# Shaping a nanobody against a DUF3307 protein

The target is a bacterial DUF3307 domain-containing protein, possibly just one domain of it. The modelled binding site is mostly helical, with polar stretches beside hydrophobic patches.

Target sequence: MHWIYAHFIGDYIIQNDWMANNKKSSPWPAMVHALVYLIPFLFCPLTWWQILFIGLQHYIQDRSSFVHQFLLLKGSAKFASAPYAPWSLILTDNIFHILWIALVASSTGY

Starting nanobody: QVQLQESGGGLVQAGGSLRLSCAASGSIFDHAEYGWYRQAPGKQREFVAISPDLLTYLAGSVKGRFTISRDNAKNTVYLQMNSLEPEDTAVYYCNVIQNYQEYWGQGTQVTVSA

Backbone model:
């Protein structure tokens, strides 16, 4: 399975309202989401270190306001504000997850 | 559910000051992202100030005159408006985003007379 499919399965097919609505407010829903998010990645040709880094980054980003802060700091305040928010935040969040996985999956020596 | 209640709007002379408050009730998170927006008659709603967590960002038209602050213990965000101009006349809306869900207040009118 290509890892791009694993990402979308983990974030959109497996994730439910309990995980999505509580992951920024409590570490337990965020941890459960990160763990079940990784299940489809077990079917990808990835090492255990690659899967660990994918899960760890996903948890850290989901628990933070990093995406919104990034858009403001790089000068995209209009894009980070209504009416483009919250979809602009969702899109940027997905892009950061995908870029991280692409970097980890393409790493040499893993 | 999140509910937002704005207060502090009114009529003020040009050069005056107002302080808007927005109290959030319901399930509010540590990483809730607050914002102030305004809509003048016949214009599109525009952002005024945004406060994701500890960062603040002000629109260029209000920079140096307005300040956004938040009190996470009270789930309240403030907009301090100084050196008000007639073009600041608008309905001001409070907004919060958490878990990529958006909640709006009903708005408070600010009128700045010459």

All structures and outcomes here are computational predictions, and none comes from an assay. Each variant is built on, and compared with, the best design so far, called the incumbent. Numbering runs sequentially along each chain, without an antibody scheme. Target residues are labelled as such, and all others belong to the nanobody.

## CDR1 and CDR2

Phe29 rests on target Ser25, Pro52 lies against target His68, Gln69 and Leu72, and Asp53 grazes target Ser65 and Gln69. Briefly, what does Phe29→His/Pro52→Ala/Asp53→Glu do to predicted binding?

It improves it, and this variant becomes the incumbent. His29 touches target Lys24 as well as Ser25, Ala52 only skims proline's former partners, and Glu53 hydrogen-bonds to target Ser65. Nearby contacts shift: Tyr57 leaves target Leu72, while the Leu55 backbone gains a hydrogen bond to target Gln69. A freer loop and a longer acid may help CDR2 settle, though no single mutation can take the credit.

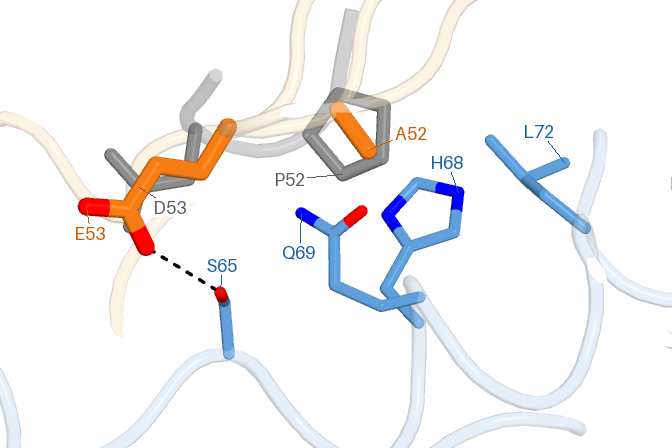
Pro52→Ala/Asp53→Glu, with old side chains in gray, new ones in orange, and target Ser65, His68, Gln69 and Leu72 in blue. Each close-up shows one of several predicted models, with close polar atoms joined by dashes; the text counts only contacts that most of the models share.

## The hydrophobic contacts of CDR2 and CDR3

Ile50 touches target Leu72 and Ser81, and Tyr57 touches target Ala77. Tyr100 sits among target Lys24, Leu89, Ile90 and Asp93, hydrogen-bonding to the last. Does binding get worse or better with Ile50→Leu/Tyr57→Lys/Tyr100→Phe?

Most likely neither, by the prediction, so the incumbent stays. Leu50 adds target Ala77 and Ala80, Lys57 adds target Leu72, and Phe100 keeps tyrosine's neighbours without the hydrogen bond. The hydroxyl appears dispensable, unless the other mutations offset its loss.

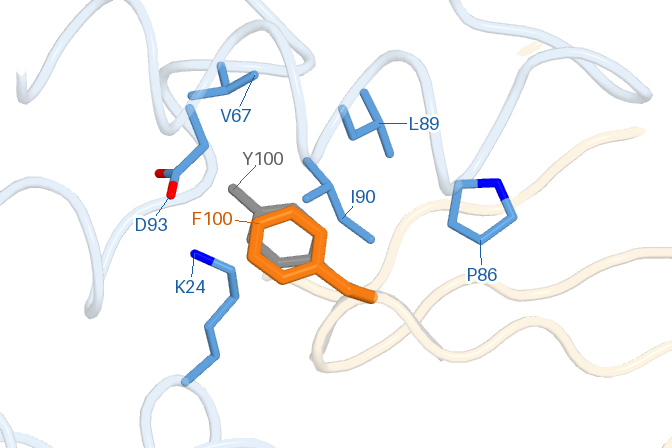
Tyr100→Phe among target Lys24, Leu89, Ile90 and Asp93.

Tyr100 therefore still lies against target Leu89 and Ile90 and bonds to target Asp93. Is binding up, down or flat after Tyr100→Ser?

Far down, in the prediction. No reliable bound arrangement emerges. Serine keeps a hydroxyl but little bulk, which suggests that this position needs a side chain large enough to reach the hydrophobic surface.

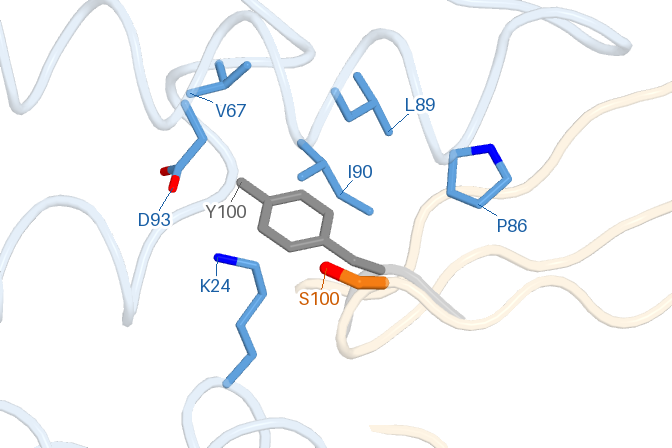
Tyr100→Ser beside target Lys24, Leu89, Ile90 and Asp93.

Ile50, at the start of CDR2, sits against target Leu72 and Ser81. In brief, how does Ile50→His affect modelled binding?

It impairs it severely, and the nanobody cannot be placed with confidence. A flat, polar ring probably fits poorly where a branched hydrocarbon meets the target's leucine.

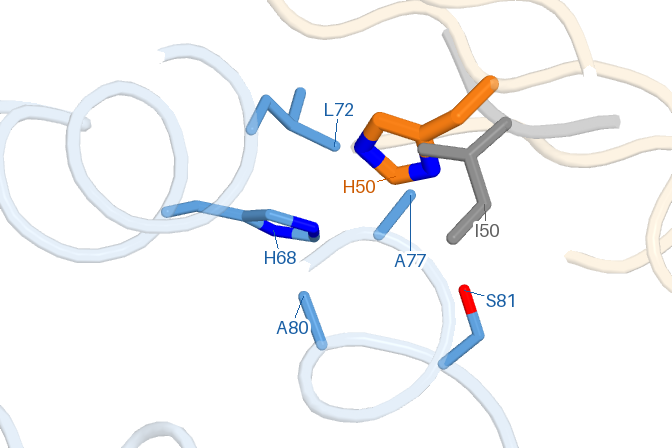
Ile50→His near target Leu72, Ala77, Ala80 and Ser81.

## Along the target helix around Gln69

His29 contacts target Lys24 and Ser25, Ala52 brushes the helix, and Glu53 bonds to target Ser65. Can you tell whether binding gets worse or better with His29→Phe/Ala52→Pro/Glu53→Thr?

Worse, most likely, according to the computation, which yields no dependable complex. This is the starting sequence with threonine at 53, so the decline plausibly reflects giving up the earlier gains.

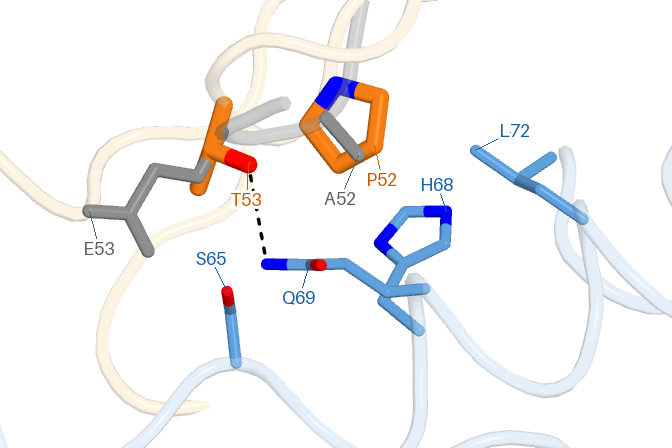
Ala52→Pro/Glu53→Thr with target Ser65, His68, Gln69 and Leu72.

Leu55 covers target Gln69, Leu72 and Leu73, Tyr57 meets target Ala77, and Ile97 in CDR3 meets target Leu89. Up, down or flat: where does binding go after Leu55→Asn/Tyr57→Arg/Ile97→Asn?

Predicted binding goes sharply down, with no trustworthy structure to inspect. Putting polar or charged groups against hydrophobic surfaces is a likely cause, but the mutations need not share the blame equally.

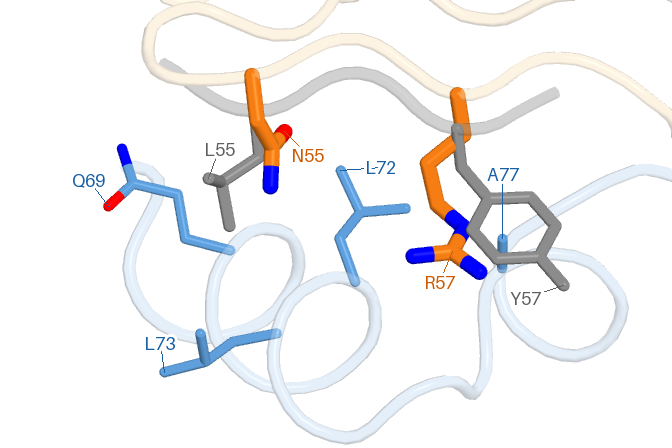
Leu55→Asn/Tyr57→Arg facing target Gln69, Leu72, Leu73 and Ala77.

## CDR1 and the target backbone

His31 hydrogen-bonds to the backbone of target Arg63 and touches target Ser65. Briefly, what does His31→Asn do to computed binding?

It improves it, giving a new incumbent. Asn31 keeps both interactions and also contacts target Lys24, bonding to its backbone. The compact amide seems well shaped to bridge these stretches of main chain, and here the gain belongs to one mutation.

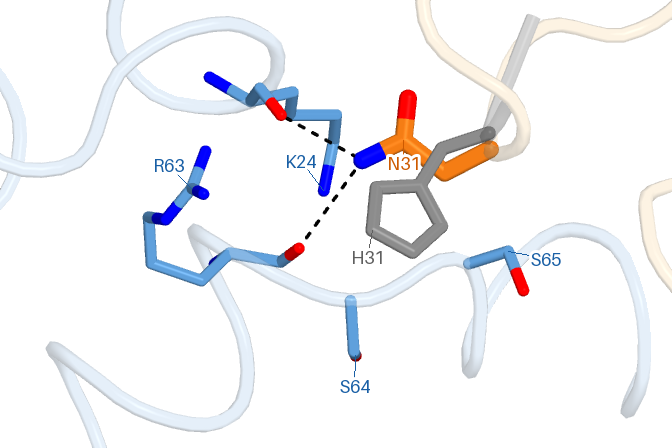
His31→Asn with target Lys24, Arg63, Ser64 and Ser65.

## The CDR3 tip and the CDR2 flank

Ile50 leans on target Leu72 and Ser81, Tyr57 on target Ala77, and Tyr100 on the patch around target Ile90. Would binding get worse or better with Ile50→Leu/Tyr57→Val/Tyr100→Met?

Much worse, the prediction says, and no convincing complex forms. Leu50 is tolerated in an earlier combination, so suspicion falls on Val57, Met100 or both. Valine has less reach than tyrosine, and methionine lacks its broad, rigid face.

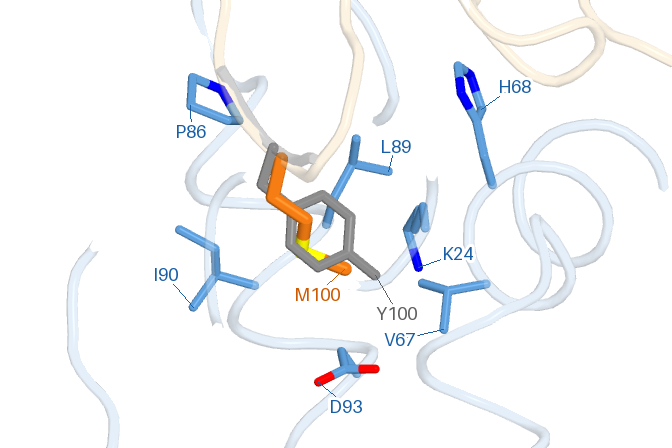
Tyr100→Met amid target Lys24, Leu89, Ile90 and Asp93.

Asn99 hydrogen-bonds to target Ser25 and to the backbone of target Asn21, Lys23 and Lys24. Next door, Tyr100 reaches target Leu89, Ile90 and Asp93. Is binding up, down or flat after Asn99→Tyr/Tyr100→Val?

Steeply down, as modelled, with the nanobody's placement left uncertain. Tyrosine may crowd the site of the small amide, while valine may be too short at 100, as serine appears to be.

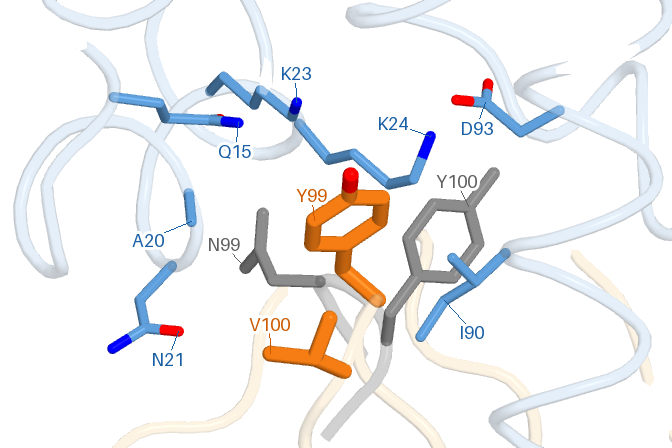
Asn99→Tyr/Tyr100→Val near target Asn21, Lys23, Lys24, Ile90 and Asp93.

Leu54 touches target Gln69, and Gln101 lies against target Asn21 and hydrogen-bonds to it. In short, how does Leu54→Asn/Gln101→Ala affect expected binding?

It impairs it greatly. Neither new residue holds a lasting contact, and the bonds from Asn31 to target Arg63 and from Leu55 to target Gln69 disappear. One or both original side chains may help seat the surrounding loops.

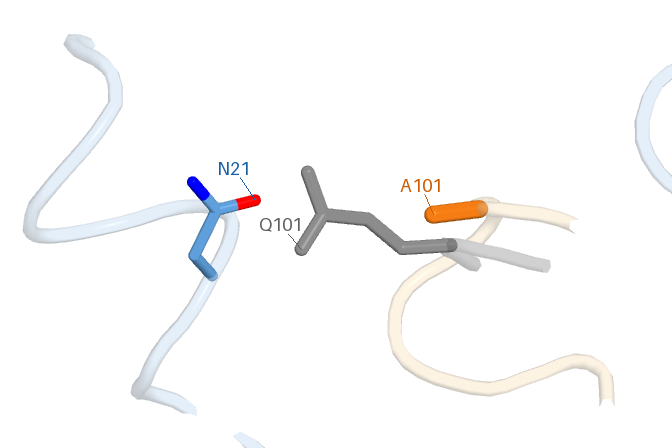
Gln101→Ala opposite target Asn21.

Leu54 and Leu55 share target Gln69, Leu55 also covers target Leu72 and Leu73, and Asn99 bonds along the stretch from target Asn21 to Ser25. Does Leu54→Tyr/Leu55→Ile/Asn99→Gly make binding worse or better?

Far worse, by the computation. Tyr54 and Ile55 keep the same neighbours, although the backbone bond from position 55 is gone. Gly99 merely brushes target Ala20, Asn21 and Lys24. Losing asparagine's hydrogen bonds is the likeliest cause, but this variant does not isolate it.

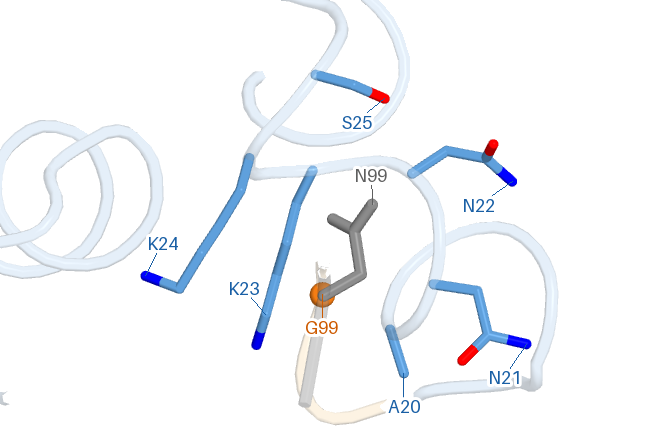
Asn99→Gly alongside target Ala20 through Ser25.

## Around target His68 and Pro86

Glu33 hydrogen-bonds to target His68, Glu53 bonds to target Ser65, and Glu102 rests on target Pro86. Up, down or flat: what is binding after Glu33→Met/Glu53→Asp/Glu102→Gln?

Down, in the prediction. Met33 touches target His68 without bonding, and Gln102 stays on target Pro86. Asp53 trades the serine bond for contact with target Gln69, which loses its Leu54 contact and Leu55 backbone bond. The shorter acid may unsettle CDR2 enough to outweigh contacts gained elsewhere.

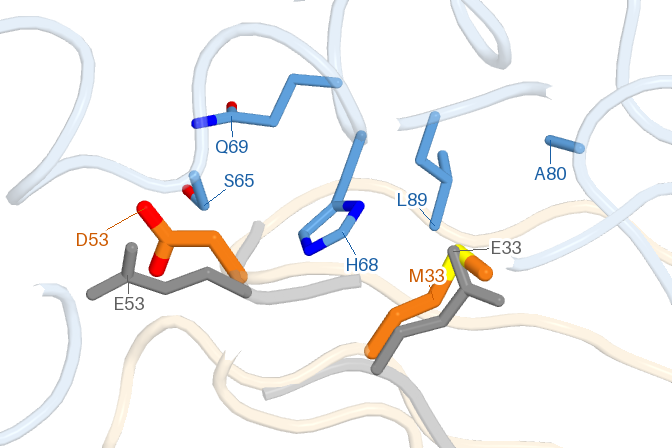
Glu33→Met/Glu53→Asp with target Ser65, His68 and Gln69.

Glu33 thus remains bonded to target His68, with Glu102 against target Pro86. Briefly, what does Glu33→Leu/Glu102→Gln do to predicted binding?

It improves it, and both mutations enter the incumbent. Leu33 and Gln102 touch the same partners, and the Asn31 backbone now bonds to target His68. Ile50 gains target Ala80, and Asn99 adds a bond to the backbone of target Ser25. Removing charges may make this surface easier to bury. Since the previous variant also carries Gln102, the difference between them lies in Leu33, the retained Glu53, or both.

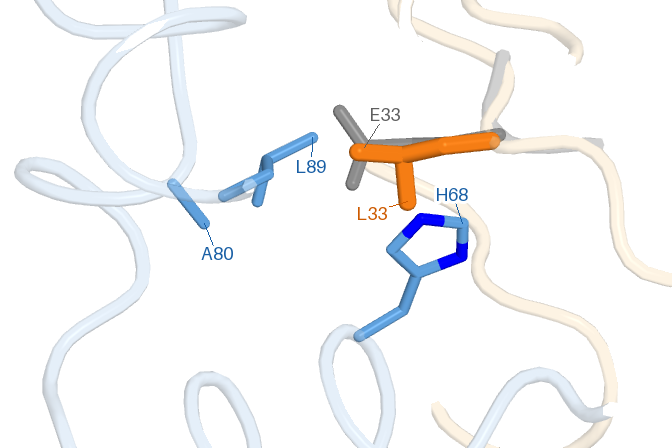
Glu33→Leu near target His68, Ala80 and Leu89.

## Polar and hydrophobic surfaces across the loops

Leu55 lies on target Gln69, Leu72 and Leu73, Asn99 bonds to the backbone around target Lys24, and Tyr100 spans target Leu89, Ile90 and Asp93. Can you tell whether binding gets worse or better with Leu55→Asn/Asn99→Asp/Tyr100→Arg?

Most likely neither, as computed, and the incumbent stands. Asn55 loses target Leu73 but bonds to the backbone of target Gln69, while Asp99 preserves most of asparagine's bonds. Arg100 reaches target Ala20 and Ile90, close to the like charge of target Lys23. Aspartate's similar shape and arginine's length may explain the tolerance. The earlier failure involving Asn55 now points more toward Arg57 or Asn97.

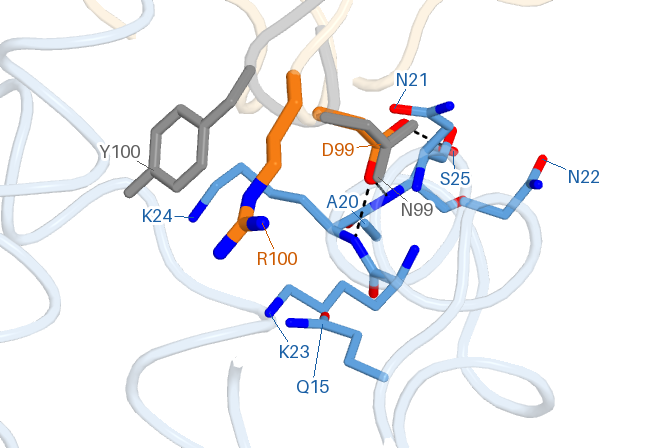
Asn99→Asp/Tyr100→Arg beside target Ala20, Asn21, Lys23, Lys24 and Ser25.

His29 touches target Ser25, Leu33 touches target His68, and Glu53 bonds to target Ser65. Is binding up, down or flat after His29→Asp/Leu33→Arg/Glu53→Asp?

Predicted binding is far down, and no credible placement remains. Arginine may be hard to bury at 33, and Asp53 again accompanies a decline, but there are no contacts to settle the cause.

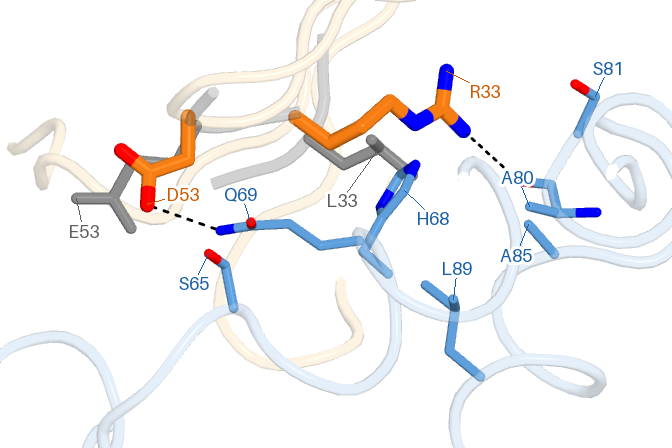
Leu33→Arg/Glu53→Asp with target Ser65, His68, Gln69 and Leu89.

Leu55 meets target Gln69, Leu72 and Leu73, while Ile97 meets target Leu89. In brief, how does Leu55→Arg/Ile97→Arg affect modelled binding?

It impairs it heavily, leaving the complex unresolved. Both mutations put long, charged side chains against target leucines, where shedding water would probably be costly. Either could be responsible.

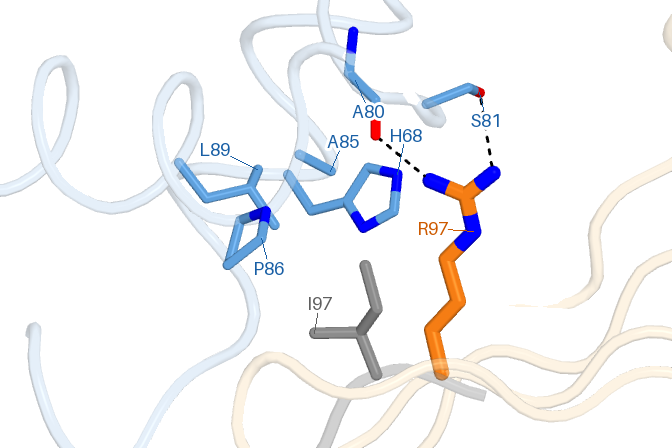
Ile97→Arg near target Ala85, Pro86 and Leu89.

In CDR1, His29 touches target Ser25, Asn31 bridges the backbones of target Lys24 and Arg63, and Leu33 rests on target His68. Does binding get worse or better with His29→Phe/Asn31→His/Leu33→Glu?

Much worse, according to the prediction. Phe29 keeps target Ser25 and Glu33 regains its bond to target His68, but His31 scarcely reaches its partners. Asn99 also loses its bond to target Lys23. Losing the Asn31 bridge probably contributes, given that residue's benefit on its own.

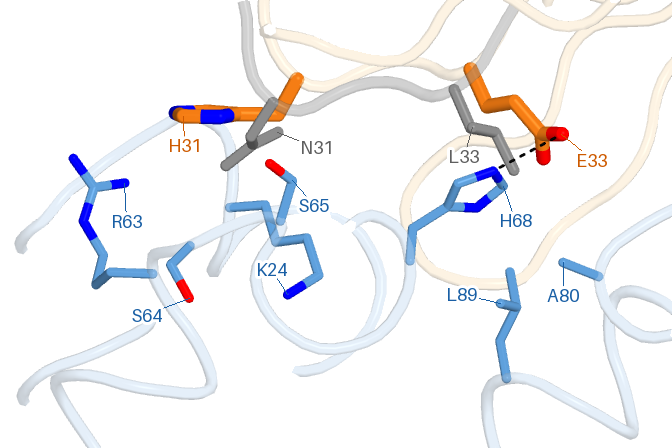
Asn31→His/Leu33→Glu with target Lys24, Arg63, Ser65 and His68.

## The whole interface

The best design is the incumbent carrying Phe29→His/His31→Asn/Glu33→Leu/Pro52→Ala/Asp53→Glu/Glu102→Gln. Its predicted binding is far better than that of the start, with moderate confidence in the modelled interface.

Final nanobody: QVQLQESGGGLVQAGGSLRLSCAASGSIHDNALYGWYRQAPGKQREFVAISAELLTYLAGSVKGRFTISRDNAKNTVYLQMNSLEPEDTAVYYCNVIQNYQQYWGQGTQVTVSA

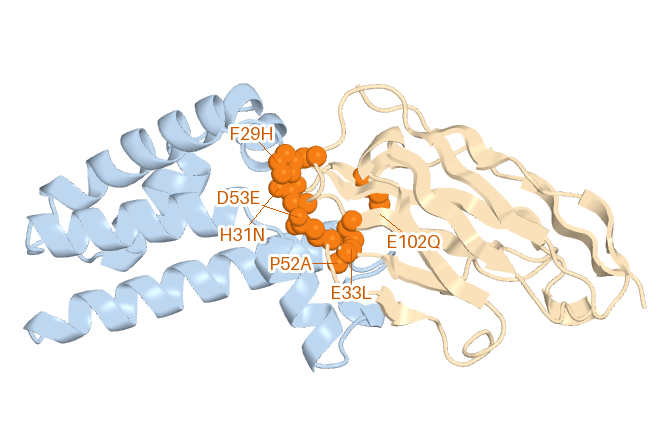
The final complex, with the target in pale blue, the nanobody in pale orange, and side chains that differ from the start as orange spheres.

The predictions favor compact hydrogen-bonding side chains against the target backbone: asparagine at 31, bridging target Lys24 and Arg63, and asparagine at 99, where aspartate is tolerated in combination. They also favor keeping Glu53 on target Ser65, Leu54 on target Gln69 and Gln101 on target Asn21, though that evidence comes from grouped mutations. His29, Leu33, Ala52 and Gln102 likewise earn their places only in groups.

On the hydrophobic patches, the predictions favor an aliphatic residue at 50 against target Leu72, probably another at 97 against target Leu89, and a large side chain at 100 reaching target Ile90. Tyrosine serves at 100, and phenylalanine and arginine each appear in a variant that holds level, although the variant with methionine does not.

The clearest things to avoid are histidine at 50 and serine at 100, each of which sharply lowers predicted binding by itself. The combined variants also warn against glycine or tyrosine at 99, valine at 100, polar or charged residues at 97, shorter side chains at 53, and arginine at 33.